Interviewer: The target is a bacterial winged helix-turn-helix transcriptional regulator.

Target sequence: MNRIAAAKLDPSRAPDLADLGRFLVALGDPIRQGIVMVLSRERLNVGQLAGRFPLSRPAMSHHLKVLADAGLLVRERQGRERVYRLDVKRCRSAVGRLRKFVLDCCAGSACC

Starting minibinder: MKKDEKKIKKNIKKLIKLIKKMDENAEDDEKFLKYFQKFLIALYKLVKVLKKAGKDPGEFFKKLILDIIAKAAKNQ

Co-folded model of the target and the binder:
Amino acid sequence: MNRIAAAKLDPSRAPDLADLGRFLVALGDPIRQGIVMVLSRERLNVGQLAGRFPLSRPAMSHHLKVLADAGLLVRERQGRERVYRLDVKRCRSAVGRLRKFVLDCCAGSACC
Amino acid sequence: MKKDEKKIKKNIKKLIKLIKKMDENAEDDEKFLKYFQKFLIALYKLVKVLKKAGKDPGEFFKKLILDIIAKAAKNQ
């Protein structure tokens, strides 16, 4: 039985790992964490989300943009409204990439 | 003695454990989201420790990821 073969990390892959940095930054804020957990269970538009938090609609739109730019949201049309939900698939993919880099870096050694 | 560095390392180890738990449960949405919530809580704790230590969380995460890339590239 083979261990997972050690993946070679090419420096040209820095943009992929920069995306993981954006993922962590986007989720390192307690307001955005709250938004993410609500959207894990519900599909809501900006106004509905702003009503759940002590935020103006422009402030909520800013947080949603940060989350969307980090690849955490799916935006869907519901009539003339845009509704958001958590993109669980992309969350799983980001976690898998983080796990892979931790394994490759640490290789059973004292890395991290 | 650098207490901040010990706290940062402790929180990073906790994040790594939760990353493993989430990945091990990737095919079960309920379990994945349960550990994801725990991961988010731990991530916010690390952010608070970094801010108390006078560090910018964004720059810290960027450097951490780049250091991992550099280490992995050097090994192979």
């Amino acid at each position: 039985m083979n261990r997972i073969a050690a993946a070679k990390l090419d420096p040209s892959r820095a943009p992929d790992l920069a995306d993981l940095g954006r993922f962590l930054v986007a989720l390192g804020d307690p307001i955005r964490q709250g938004i993410v957990m609500v959207l894990s269970r519900e599909r809501l538009n900006v106004g509905q989300l702003a009503g759940r938090f002590p935020l103006s609609r422009p402030a909520m739109s800013h947080h949603l943009k940060v989350l969307a730019d980090a690849g955490l949201l799916v935006r869907e049309r519901q009539g003339r409204e845009r509704v958001y939900r958590l993109d669980v698939k992309r969350c799983r993919s980001a976690v898998g990439r983080l796990r892979k880099f931790v394994l490759d870096c640490c290789a059973g050694s004292a890395c991290c | 003695m650098k207490k901040d560095e010990k706290k940062i390392k402790k929180n990073i180890k906790k994040l790594i454990k939760l990353i493993k738990k989430m990945d091990e449960n990737a095919e079960d949405d309920e379990k994945f989201l349960k550990y994801f919530q725990k991961f988010l809580i731990a991530l916010y704790k690390l952010v608070k420790v970094l801010k108390k230590a006078g560090k910018d969380p964004g720059e810290f995460f960027k450097k951490l990821i780049l250091d991992i890339i550099a280490k992995a590239a050097k090994n192979q």

Designer: Every structure and binding effect here is computed, and none is measured.

Interviewer: What happens with Q37M and F61L? The binder's Q37 rests against target M37, and its F61 against target L24 and V25.

Designer: The result is a poorer predicted binder, so the starting design remains the reference. The new methionine still meets target M37, but the leucine keeps only L24, and the binder shifts, losing target C105 and C112. Either mutation could be responsible.

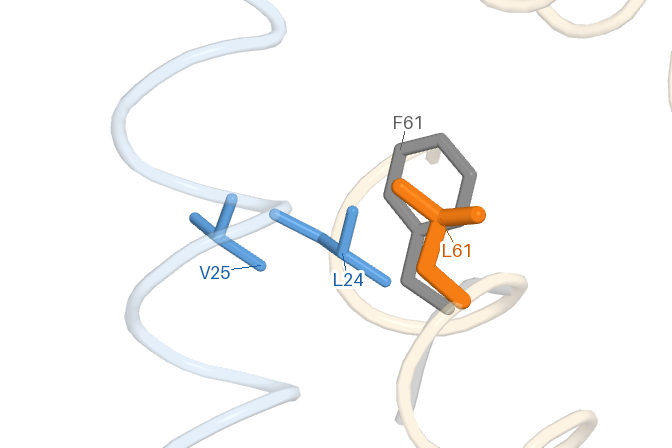
F61L beside target L24 and V25, with the old side chain gray, the new one orange and target residues blue. Each close-up shows one of several predicted models, with close polar atoms joined by dashes; the description keeps to bonds found in a majority of the models.

Interviewer: Next, F61L comes with L40N. Binder L40 touches target L27, Q33 and M37, with a backbone hydrogen bond to Q33.

Designer: Predicted binding is about the same, and the reference stays. Asparagine keeps only its links to Q33, and position 61 again holds just L24. New contacts from the binder's tail to target F101 and D104 may offset the lost nonpolar packing.

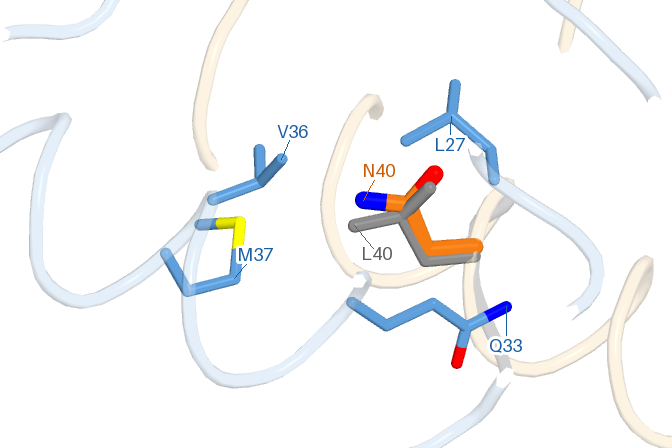
L40N with target L27, Q33, V36 and M37.

Interviewer: And D29E with L43M? Binder D29 forms a salt bridge with target R92, while L43 lies against target L24, L27 and G28.

Designer: This design is more likely to bind, by the model, and becomes the reference. The longer glutamate keeps the bridge and also reaches target V88. Methionine touches only L27, but binder F36 gains target L86, and binder Q37 hydrogen-bonds to target S40. The second helix may sit better, though I can't credit either mutation alone.

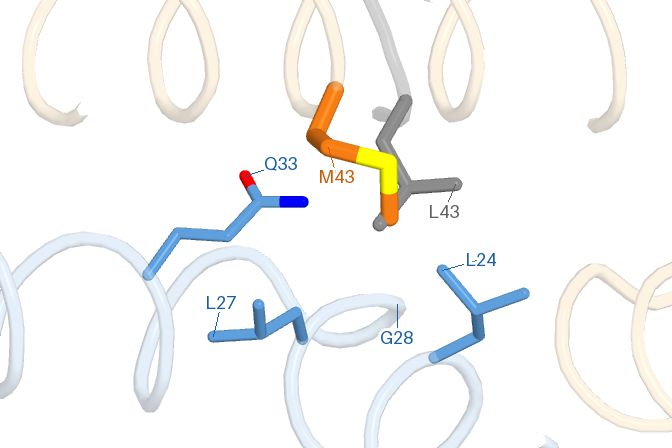
L43M with target L24, L27, G28 and Q33.

Interviewer: What about F61L with I65P? In this reference, binder F61 contacts target L24 and G28, and I65 contacts target L17 and L24.

Designer: The model sees little difference, so neither is kept. Leucine meets target L24 and V25, and proline meets L20, G21 and L24. Proline usually strains a helix, but its nonpolar ring still covers this patch, which may compensate.

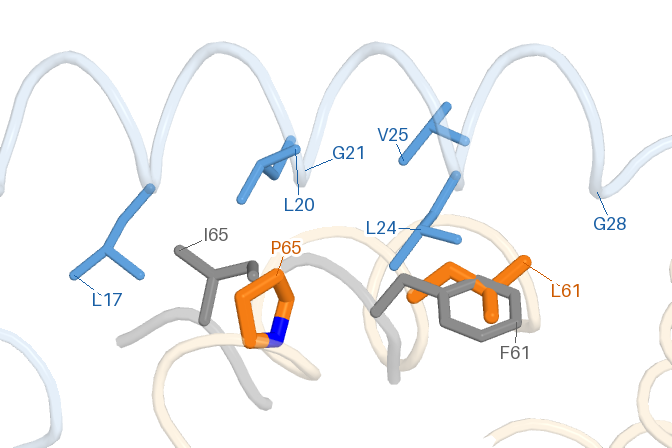
I65P and F61L with target L17, L20, G21, L24, V25 and G28.

Interviewer: Then come Q37L and I65E. Binder Q37 touches target M37 and bonds to S40, and I65 still sits on the two target leucines.

Designer: That makes a far poorer predicted binder. Leucine retains target M37 but cannot make the side-chain hydrogen bond, and glutamate leaves both leucines, touching only G21. Losing a polar link and putting a charge on a greasy patch could both be costly.

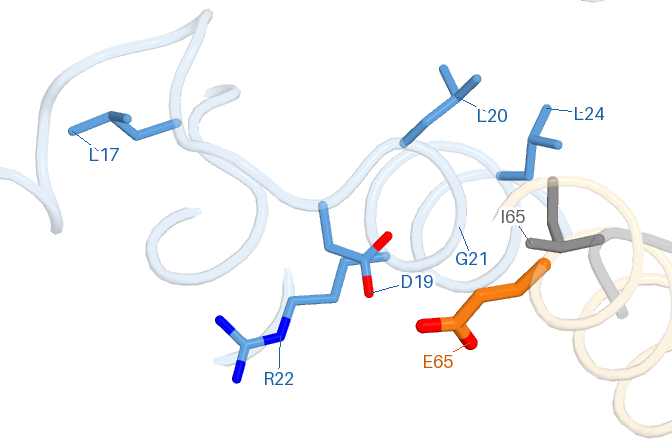
I65E with target L17, D19, L20, G21, R22 and L24.

Interviewer: Suppose F61L is paired with I65L, again replacing the phenylalanine on target L24 and G28 and the isoleucine on L17 and L24.

Designer: Now we have a better predicted binder, and both mutations enter the reference. Binder L61 holds target L24, while L65 spans L17, L20 and L24. Binder L66 also gains target L17, and I69 gains F101. The proline round differs only at 65, so leucine is favored over proline there, probably because it suits a helix and reaches all three target leucines.

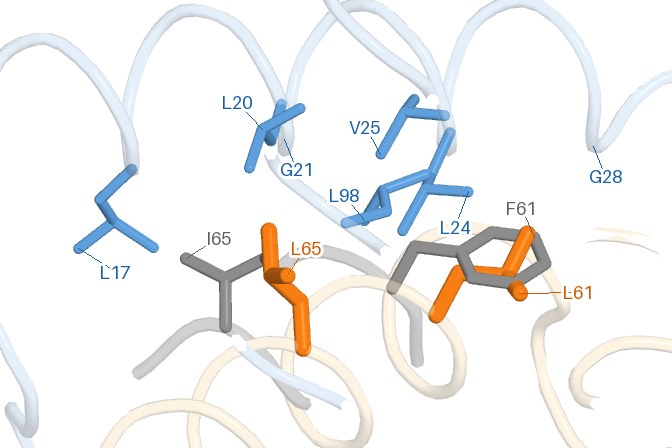
I65L and F61L with target L17, L20, G21, L24, V25, G28 and L98.

Interviewer: How do F39Y and I41F fare? Binder F39 only grazes target L27, and I41 leans on target M37.

Designer: By the model, the design is much less likely to bind. Tyrosine just brushes target L24 and L27, and the new phenylalanine finds no lasting partner. Binder M43, L61 and L66 lose contacts too, so the added bulk may disturb how the helices sit.

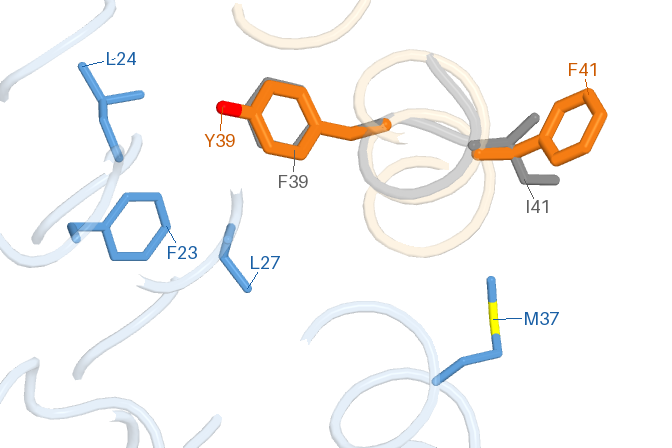
F39Y and I41F with target F23, L24, L27 and M37.

Interviewer: The next round has F36M and L65A. Binder F36 nestles among target V36, L86 and C91, and L65 covers the three leucines.

Designer: This is a much poorer predicted binder. Methionine keeps L86 and C91 but loses V36, and alanine scarcely reaches target G21 and L24. Two nonpolar sites probably end up underfilled, though their shares of the loss can't be separated.

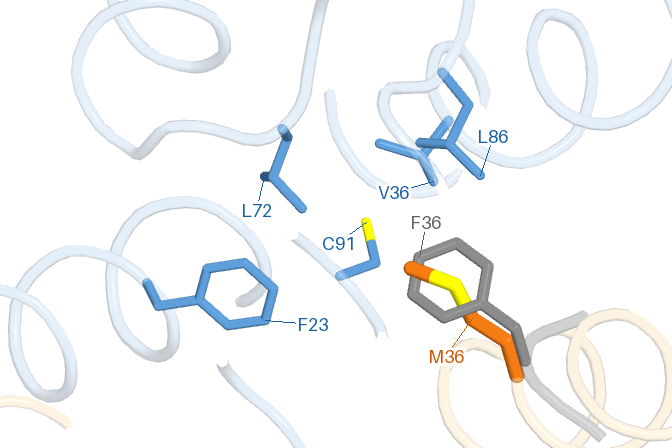
F36M with target F23, V36, L72, L86 and C91.

Interviewer: What of K20E with L65P? Binder K20 lies against target R99 and makes a backbone hydrogen bond with it, and L65 is on target L17, L20 and L24.

Designer: The pair leaves the design less likely to bind, by the model. Glutamate still touches R99, but the hydrogen bond goes and no salt bridge replaces it. Proline trades target L17 for G21. Its earlier showing against leucine suggests it accounts for some of the drop.

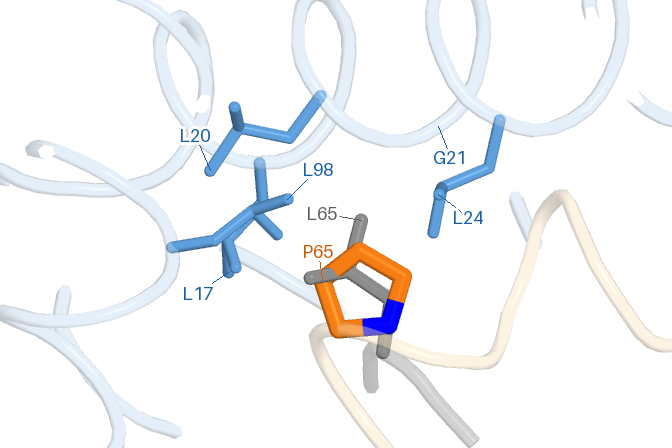
L65P with target L17, L20, G21, L24 and L98.

Interviewer: Now A26L and L40M. Binder A26, in a loop, is at the edge of target R92, and L40 contacts target L27, V36 and M37.

Designer: Predicted binding falls sharply. Yet the new leucine touches R92 and makes a backbone hydrogen bond with it, while methionine keeps all three partners and adds target Q33. Binder Q76 loses a hydrogen bond to target D104, but the contacts don't really explain so large a drop.

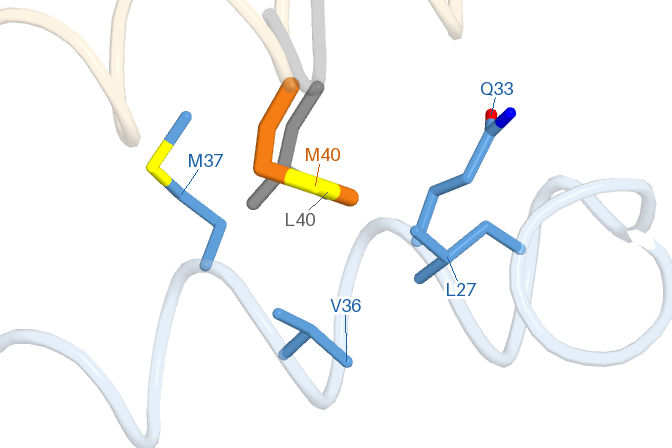
L40M with target L27, Q33, V36 and M37.

Interviewer: And I19F with E29I? Binder I19 sits against target L98 and R99, and E29 touches target V88 and bridges to R92.

Designer: The model makes this one far less likely to bind, and cannot place it reliably, so I have no new contacts to describe. Isoleucine cannot form the salt bridge, and phenylalanine may crowd its site, but those are inferences from chemistry.

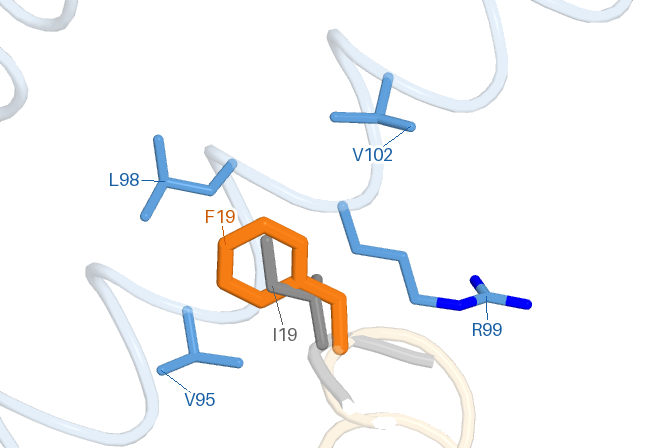
I19F with target V95, L98, R99 and V102.

Interviewer: What do E24Q and F36L do? Binder E24 has a salt bridge to target R99, and F36 occupies the site at target V36, L86 and C91.

Designer: They give a far poorer predicted binder. Glutamine makes no stable contact, leucine hardly reaches L86, and binder Q37 loses its bond to target S40. Both replacements for F36 cover less of the site, suggesting it suits an aromatic ring, although the lost charge may matter too.

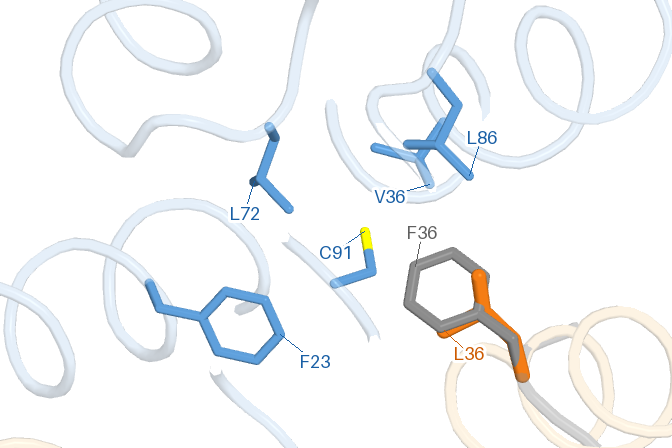
F36L with target F23, V36, L72, L86 and C91.

Interviewer: Next are I41M and L61M, where binder I41 meets target M37 and L61 meets target L24.

Designer: This version is less likely to bind, by the model. Each methionine only skims the old partner, with 61 also brushing target G28, and binder L65 and L66 let go of target L17. Flexible chains may pack less firmly here than branched ones.

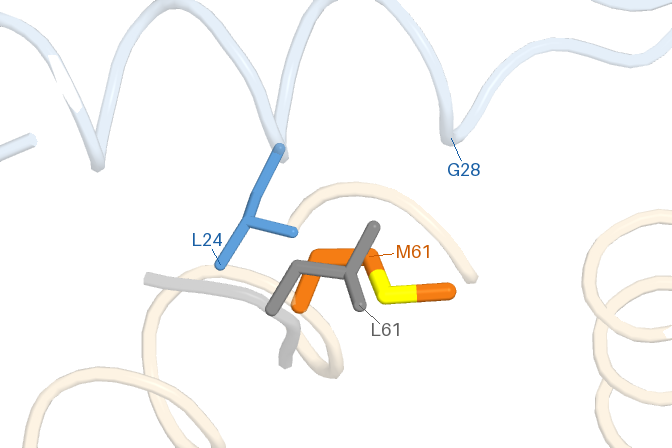
L61M with target L24 and G28.

Interviewer: How about K55I and I68M? Binder K55 is in a loop with no regular target contact, and I68 rests on target F101.

Designer: The outcome is a better predicted binder, and the reference takes both. Isoleucine stays off the target, and methionine stays on F101. Binder K20 gains target V102 and N75 gains L103, while binder D23 loses a salt bridge to target R99 and the tail gives up some contacts. Methionine may adapt well to the aromatic ring, but the contacts offer no clear explanation.

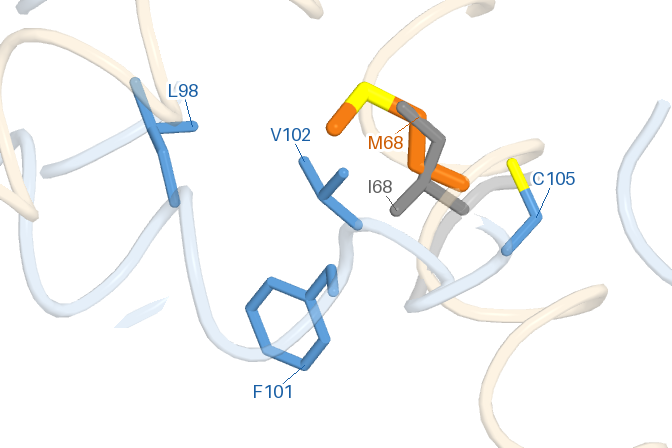
I68M with target L98, F101, V102 and C105.

Interviewer: Then M22L and V47L. Binder M22 touches target V95, and V47 touches target G28 and P30.

Designer: The design becomes much less likely to bind, according to the model. Leucine at 22 keeps V95, and leucine at 47 adds target D29 and Q33. However, binder Q37 and I41 both lose their packing against target M37. The larger side chain at 47 may wedge the helix away, though M22L could contribute.

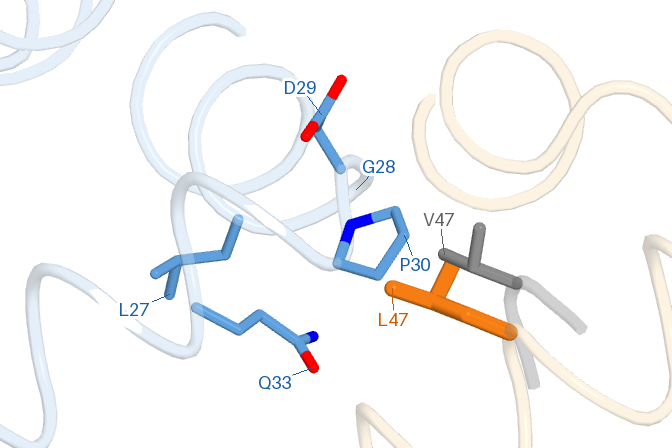
V47L with target L27, G28, D29, P30 and Q33.

Interviewer: What happens with F39N and N75S? Binder F39 makes glancing contact with target L27, and N75 lies against target L103.

Designer: It is a poorer predicted binder by a wide margin. Asparagine at 39 has no consistent partner, and serine only grazes target D104. Binder L40 loses target L27, and M68 and A72 lose F101. F39 may support the binder's own packing, which would fit the tyrosine round too, but neither round isolates it.

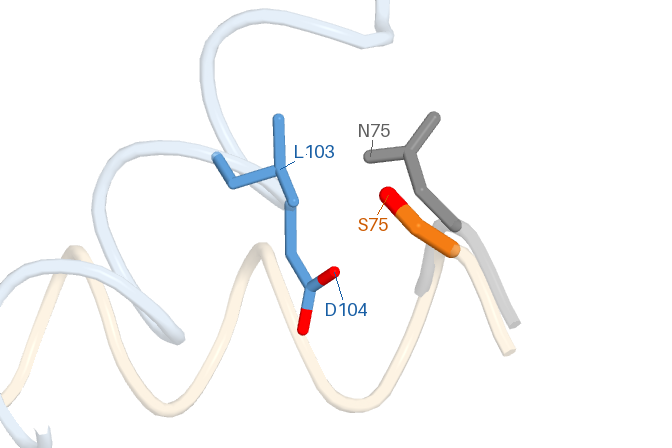
N75S with target L103 and D104.

Interviewer: And E29Q with L61Y? Binder E29 has target V88 and the bridge to R92, and L61 has target L24.

Designer: By the model, this is far less likely to bind. Glutamine keeps V88 but loses the salt bridge. Tyrosine stays on L24, while binder L65 loses target L20 and A72 loses F101. The missing charge is a plausible cause, as is a polar hydroxyl near the leucine patch.

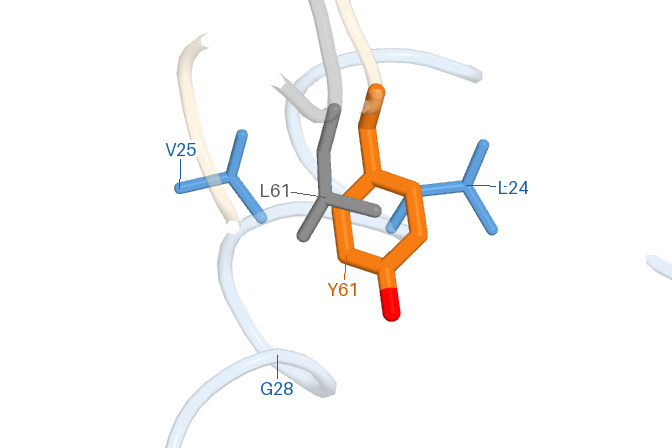
L61Y with target L24, V25 and G28.

Interviewer: Which design comes out best overall?

Designer: The one carrying D29E, L43M, K55I, F61L, I65L and I68M. It is a far better predicted binder than the start, and the model is confident of its interface.

Its sequence: MKKDEKKIKKNIKKLIKLIKKMDENAEDEEKFLKYFQKFLIAMYKLVKVLKKAGIDPGEFLKKLLLDMIAKAAKNQ

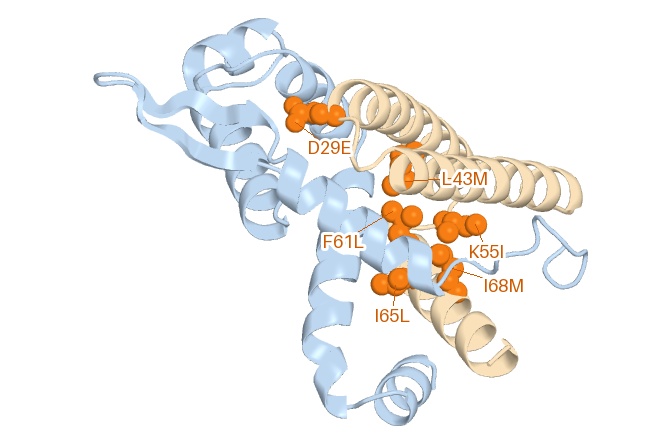
The whole final complex, with the target pale blue, the binder pale orange and side chains that differ from the start as orange spheres.

Interviewer: So what does this target want from a binder?

Designer: The predictions favor well-fitted nonpolar side chains across three helices, bearing in mind that every mutation comes with a partner. On the first helix, binder I19 and M22 cover target V95, L98 and R99. On the second, F32 lies across target V88, C91, R92 and V95, while aromatic F36 fills the site at V36, L86 and C91. Binder L40, I41 and M43 cover target L27 and M37, and compact V47 fits against G28 and P30. On the third, leucines at 61 and 65 suit the patch around target L24, with M68 and I69 on target F101.

Among polar contacts, the predictions favor an acidic residue at binder 29 facing target R92, and glutamine at 37 bonding to target S40. They lean against removing the charge at 24 or 29, shrinking 36, replacing F39, adding bulk at 19, 41 or 47, and putting a charge, alanine or proline in place of L65. Extra contacts at a mutated position do not by themselves make a better predicted binder, so watch what the rest of the interface gives up.